# Fitting a minibinder to a DUF1643 domain

The chosen site on this DUF1643 domain-containing protein from Eubacteriales posed a problem of mixed chemistry. Aromatic rings lay beside an acidic loop and several lysines, so a binder had to cover greasy surface while accommodating charges and exposed backbone groups. Nothing here rests on binding measurements; every structure and outcome was predicted.

Target sequence: MDKVKPVNRRLEIRTKSGEYSCRDKNRERLSVYWESDFDGKAVAIGINPSKANDKRSDNTLTKLGRFLDAFGFDEFLMLNIFESYAPHQPDINKKAKTNFEKYKQEFEDAKAIFVVWGVKQNDYLTEKEAVLTLLEEYKNKLFCLQTPSGNKPAHPSRIDYASYKVTSFY

Starting 80-residue minibinder: MKYKVRADKGVKVVGVILTKTKSGKYRFFVWLKDEDGNEPTVFQVTIPEKDASKNRFEFEVKIKDKNGKLIKVNVTIEVE

Predicted structure:
């Protein structure tokens, strides 16, 4: 039996549906899928749906998808702590927050849950702690990306495929 | 899909990704950590087509213990 090696595969991401919540300018979810021999579904959890840069959102999805393809996935659901595209709302306490309770079925069905909100430890501690408490029963399938220096959970937008790796979140 | 993954010698299973091909083959990624060890070691195995009807798989793997020595660990995977 071999260790997992980084796989540099050509990735074809075909985003067929951006199913978006229409509540208060919020984008709640995005399903991303591609052609694969595997039938594996993941959930990913970030901080914000990017409103400031659509290219940044595409880059994040592409990089995450390439990692997931190497681990036998063909789809992921992108969730975020905040639903809001409220770029002019400076008060974090007024941003709409995702109700992660409504995604319990998706967490149960997912083969893995990827925490991808970035390595900064001090950002949004209350919100991060709340979602991790809800996910405690799934801790065996919580994963993240790790930087070459060992920092986790990394955000996908800055990945170097040669040096980053998938690892357990805990 | 439900599964149980166990390792012997006091080694902890700290993560499992189990996916299935459209033809029904299982692919396992298993993160193992010695109780006093540093970082998890990940292993990948794809179950051969001839064994696709089985629900129990056993593998021997090598991981580093707290002293950096390779130890042999048996891993059992049961899929329900």

The starting binder met the target mainly through its second and third strands. Its Ile17, Phe29 and Trp31 lay against a hydrophobic patch including the target's Phe71, Phe73 and Phe143, while its Lys20 and Lys22 formed backbone hydrogen bonds with the acidic loop. Each trial was compared with the parent, the best design up to that point.

## The binder's strands and the aromatic patch

Trial 1 introduced G15R+Q44E, and a first look suggested much weaker predicted binding. The binder's Gly15 had grazed the target's Asn140 and Phe143, while its Gln44 had no consistent partner. The variant could not be placed with confidence. Arginine may have been too large for a spot that glycine had occupied, although the new glutamate could also have contributed.

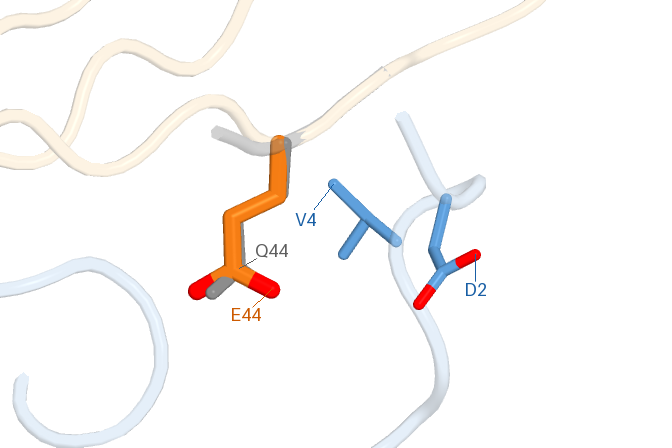
Q44E near the target's Asp2 and Val4, with the variant laid onto the parent's pose, the old side chain gray, the new one orange and target residues blue. Only one of the repeated predictions is pictured each time, with dashes for its possible hydrogen bonds; the text follows the consensus of the predictions, so the two can differ.

Trial 2 modeled T21N+R27K+W31Y, which appeared to enhance binding. The binder's Tyr31 kept tryptophan's packing against the target's Phe143, Val166 and Thr167 and added a hydrogen bond to the Val166 backbone. Tyrosine can suit such a surface because it offers a ring with a polar tip.

The binder's Lys27 still rested on the target's Phe38, without arginine's close approach to the like-charged Arg9. Its Asn21 touched Asp37 as well as Phe38, and its Val16 gained a backbone hydrogen bond with the target's Asn140. Any of these could have helped, and all three mutations passed into the new parent.

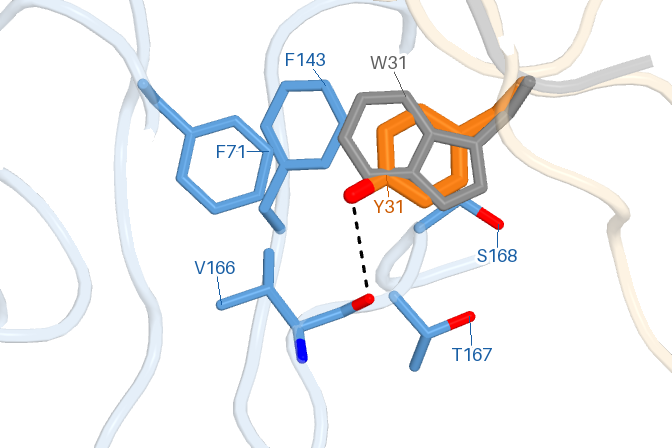
W31Y among the target's Phe71, Phe143, Val166, Thr167 and Ser168.

In trial 3 the change was L18M+D51V, and the predicted hold on the target tightened. The binder's Met18 only brushed the target's Lys111, as leucine had, and loop position 51 had no stable contact as either aspartate or valine. The contacts did not explain the gain. Both mutations were carried forward.

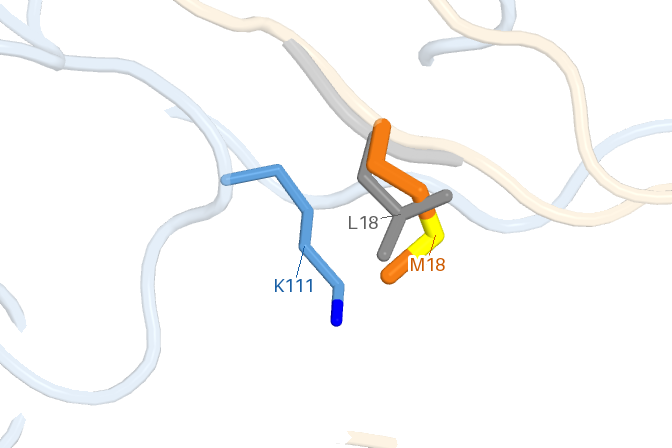
L18M beside the target's Lys111.

Carrying I17S+Y31E+E39D, the trial 4 binder was expected to interact far more weakly than the parent. Its Ile17 had packed against the target's Phe71, Phe73, Ala112 and Phe143, its Tyr31 had also reached Phe71 in the parent's model, and its Glu39 had formed a salt bridge with the target's Lys165. No reliable pose emerged. Serine and glutamate probably covered the hydrophobic patch poorly, and the shorter aspartate may have struggled to reach the lysine.

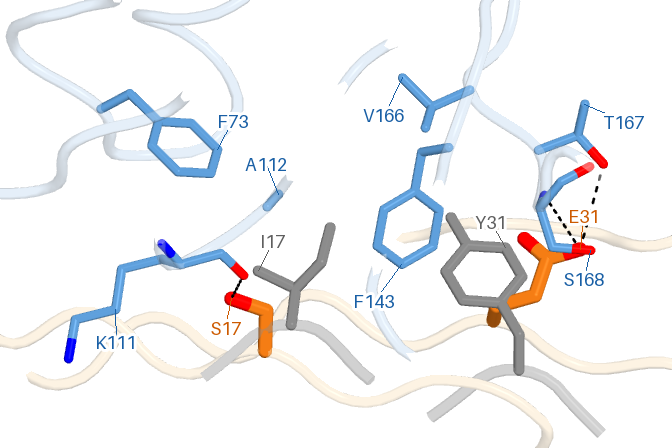
Y31E and I17S with the target's Phe73, Lys111, Ala112, Phe143, Val166, Thr167 and Ser168.

## Along the second strand and the acidic loop

A first look at V14A+K20L+K27E, in trial 5, pointed to a large loss of predicted binding. The binder's Val14 had packed on the target's Ser168, its Lys20 had paired with the backbone of Asp39, and its Lys27 had lain on Phe38. The variant's position on the target was uncertain. Removing two lysines and adding a glutamate near the target's Asp37 and Asp39 plausibly worsened the charge match, while alanine offered less packing surface.

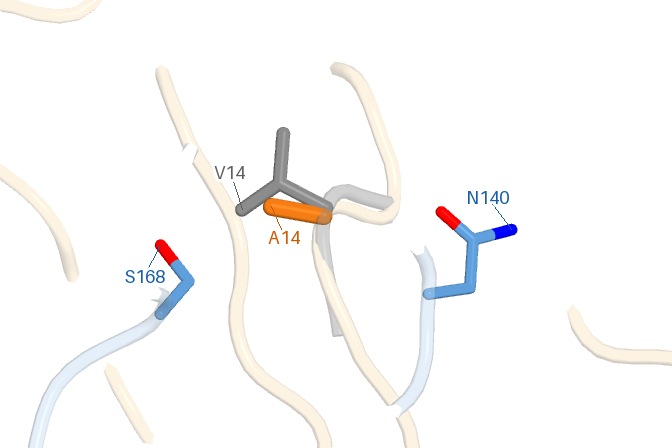
V14A near the target's Asn140 and Ser168, with the variant laid onto the parent's pose.

Trial 6 modeled M18A+K33L, which appeared to impair binding. The binder's Ala18 still skimmed the target's Lys111. Its Lys33, however, had donated a hydrogen bond to the backbone of the target's Tyr170, which a leucine side chain cannot do, and Leu33 found no lasting contact. The binder's Val42 also lost its packing on the target's Lys3 and Val4. These losses offered a possible explanation without clearing M18A.

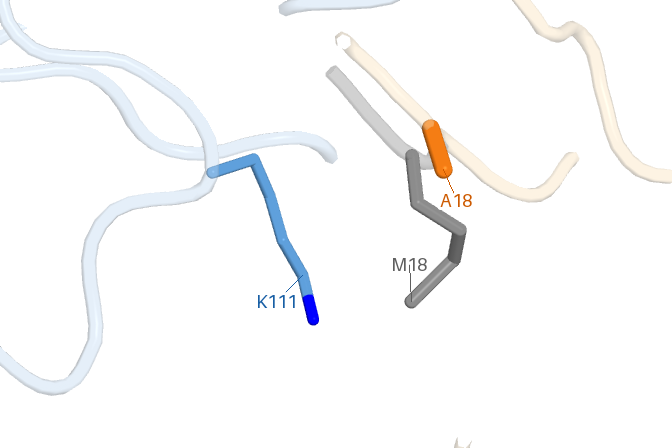
M18A beside the target's Lys111.

The change in trial 7 was K20I+N21F, and the computed hold was looser. The binder's Ile20 retained the backbone hydrogen bond with the target's Asp39. Its Phe21 packed on the target's Phe38 as asparagine had, and its Lys22 now touched that ring too. The contacts therefore gave no clear reason for the decline, though hydrophobic side chains may have suited the acidic loop less well than polar ones.

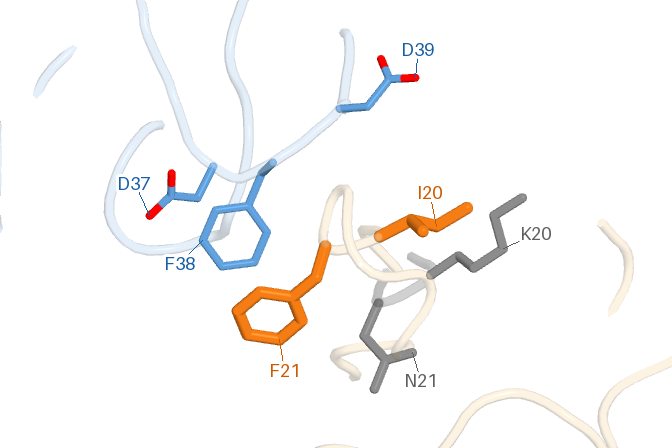
K20I and N21F alongside the target's Asp37, Phe38 and Asp39.

With G15A+Y31D, the trial 8 binder formed a far weaker predicted interaction than the parent, and no pose was convincing. Aspartate removed the binder's Tyr31 ring and would have brought a charge toward the target's Phe71 and Phe143, where shedding water would be costly. Even the added methyl of the binder's Ala15 might have crowded the target's Asn140 and Phe143. The two effects could not be separated.

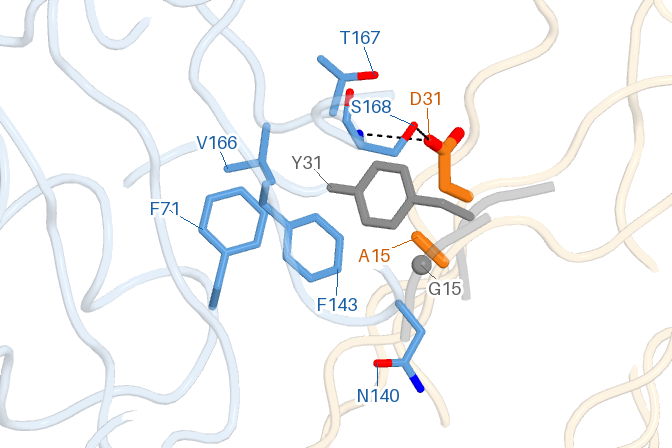
Y31D and G15A with the target's Phe71, Asn140, Phe143, Val166, Thr167 and Ser168.

Trial 9 brought K20E+K27R+E39M, which seemed to hurt modeled binding badly. The binder's Glu20 kept the backbone bond to the target's Asp39, and its Arg27 still lay on Phe38. Its Met39 merely brushed the target's Lys165, so the salt bridge was gone, and its Val42 left Lys3 and Val4. Losing an attractive charge pair while placing an acid beside the acidic loop was a plausible cause.

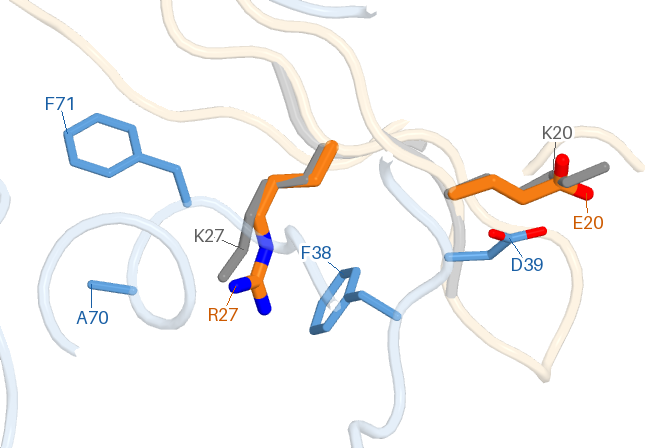
K20E and K27R near the target's Phe38, Asp39, Ala70 and Phe71.

## Around Phe71 and the target's N-terminus

In trial 10 the model contained K20I+F29V+V42I, and binding appeared severely impaired. The binder's Phe29 had spanned the target's Val4 and Phe71, but the smaller valine reached only Phe71. Its Ile42 kept Val4 and lost Lys3, while Ile20 preserved its backbone bond.

The binder's Lys27 gained a hydrogen bond to the target's Ala70 backbone, but its Val16 and Thr19 lost theirs to Asn140 and Phe71. Altered packing may thus have shifted the second strand.

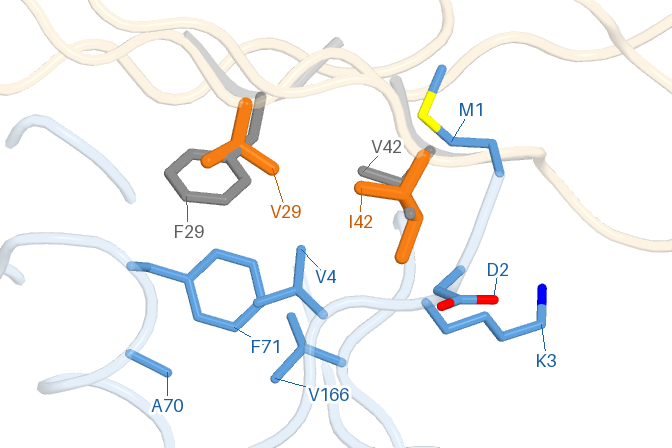
V42I and F29V with the target's Met1, Asp2, Lys3, Val4, Ala70, Phe71 and Val166.

The change in trial 11 was G15F+V42N, and the predicted grip became much looser, with no dependable placement. Phenylalanine added a ring to the binder where glycine had lain close to the target's Asn140 and Phe143. Asparagine put a polar amide where the binder's Val42 had packed on the target's Lys3 and Val4. Crowding at position 15 would also fit the arginine and alanine variants, but none was tested alone.

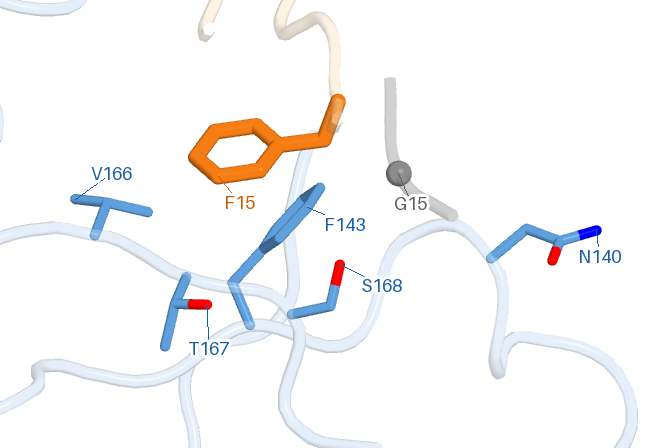
G15F near the target's Asn140, Phe143, Val166, Thr167 and Ser168.

Carrying F29W+P40I, the trial 12 binder was predicted to engage the target far less strongly than the parent. Its Trp29 kept the target's Phe71 but lost Val4, and its Ile40 gave up proline's light contact with Thr167 and Ser168. The binder's Ile17 left Phe71, its Tyr31 lost the bond to Val166, and its Val42 left Lys3.

The binder's Glu39 gained a hydrogen bond to the target's Thr167, but its Lys33 approached the like-charged Lys152. The larger ring, or the loss of proline's rigidity, may have unsettled the fit.

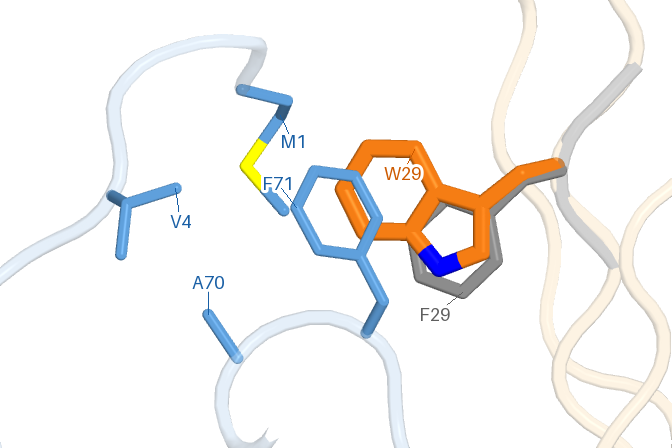
F29W beside the target's Met1, Val4, Ala70 and Phe71.

A first look at trial 13, V14Y+N21M+Y31F, suggested weaker predicted binding. The binder's Tyr14 and Met21 kept their target partners, Ser168 and Phe38. Its Phe31 preserved the ring packing but, lacking a hydroxyl, lost the hydrogen bond to the target's Val166.

The binder's Val16 also lost its bond to Asn140, and its Val42 lost contact with Lys3. Its Thr19 switched its hydrogen bond from the target's Phe71 to Gly72 and picked up Gly40. This pattern supported a role for the hydroxyl without isolating it.

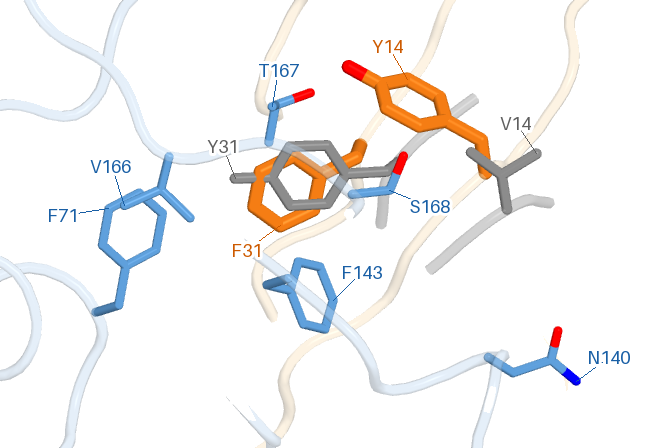
Y31F and V14Y with the target's Phe71, Asn140, Phe143, Val166, Thr167 and Ser168.

## The binder's loops and sheet

Trial 14 modeled K22A+E39R, which appeared to weaken binding greatly and left the pose unresolved. The binder's Lys22 had hydrogen-bonded to the backbones of the target's Ser36 and Asp37 and packed against Asp37. Alanine removed its reach and charge. Meanwhile, arginine at binder position 39 would have faced the target's Lys165, probably turning attraction into repulsion.

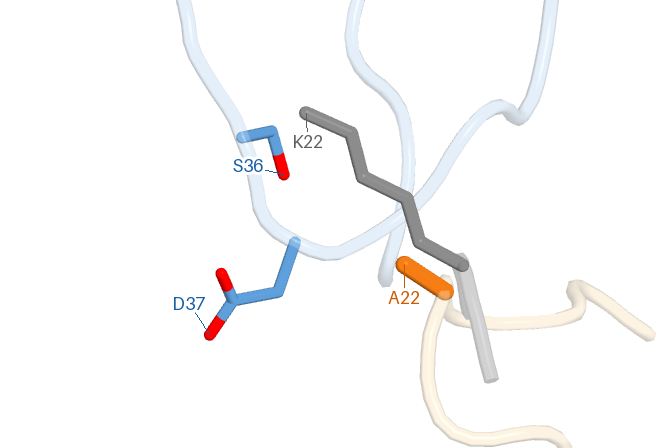
K22A next to the target's Ser36 and Asp37.

In trial 15 the change was I17F+Y31R+E39D, and the computed hold was far looser, without a trustworthy pose. Although hydrophobic, phenylalanine may have been too bulky for the space the binder's Ile17 filled among the target's aromatic rings. The binder's Arg31 would have brought charge to the same patch, and its Asp39 shortened the reach toward the target's Lys165.

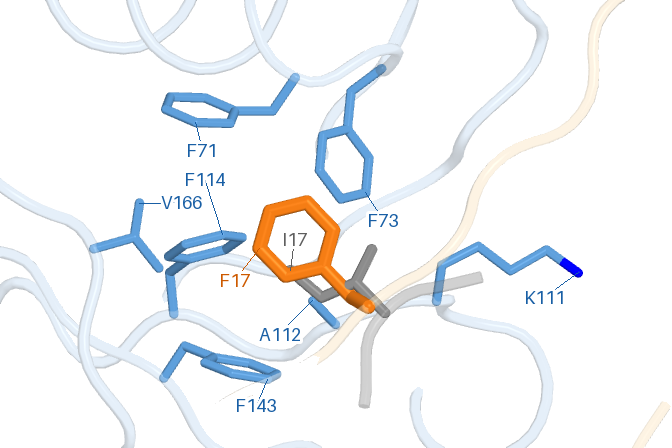
I17F among the target's Phe71, Phe73, Lys111, Ala112, Phe114, Phe143 and Val166.

With K25E+V61T, the trial 16 binder formed a stronger predicted interaction than the parent. Neither binder position, on the third and fifth strands respectively, touched the target consistently before or after. The contacts left the gain unexplained, although an effect on the binder's fold or overall charge was possible. Both mutations were kept.

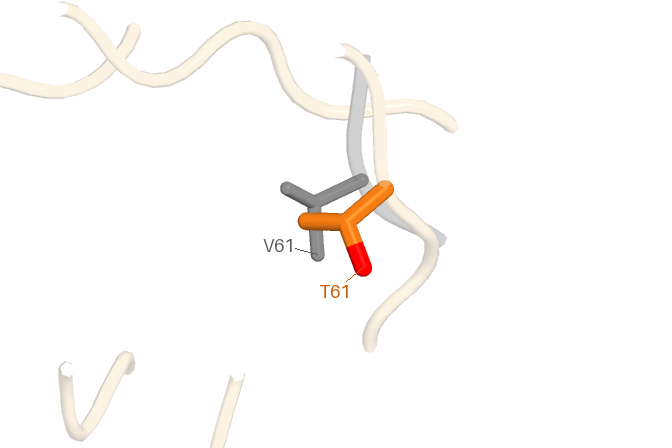
V61T, with no target residue near enough to be drawn.

## The interface as a whole

The trial 16 design was the best overall, with a confidently modeled interface and far better predicted binding than the starting design. It carried L18M+T21N+K25E+R27K+W31Y+D51V+V61T.

Final sequence: MKYKVRADKGVKVVGVIMTKNKSGEYKFFVYLKDEDGNEPTVFQVTIPEKVASKNRFEFETKIKDKNGKLIKVNVTIEVE

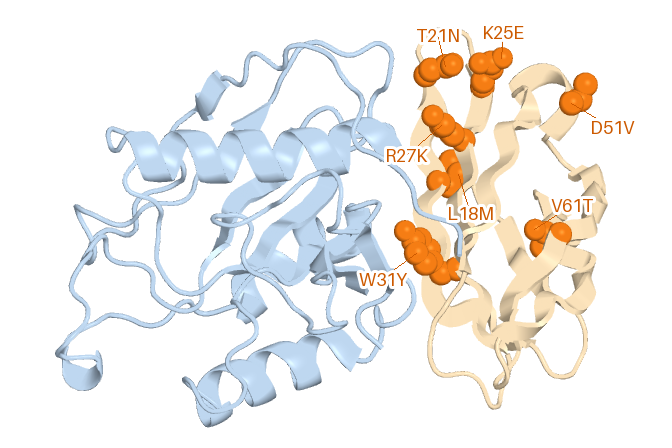
The final complex, with the target pale blue, the binder pale orange and side chains differing from the start shown as orange spheres.

Because mutations always came in groups, preferences at single positions remained inferences. Over the target's aromatic patch, the predictions favored a branched hydrophobic residue at binder position 17, phenylalanine at 29 to span Val4 and Phe71, and tyrosine at 31 to combine packing with a hydrogen bond to Val166. They also favored glycine at binder position 15 and valines at 14 and 42, against the target's Ser168 and N-terminus respectively.

At the polar edges, the models favored hydrogen bonds to the target's backbone from binder residues 16, 19, 20 and 22. They preferred lysines at binder positions 20, 22 and 27 and asparagine at 21 along the acidic loop, with glutamate at 39 facing the target's Lys165. The changes to avoid, according to these predictions, were charge at binder position 31, any side chain at 15, resizing of 17 or 29, acidic or greasy replacements at 20, 21 or 27, and loss of the salt bridge.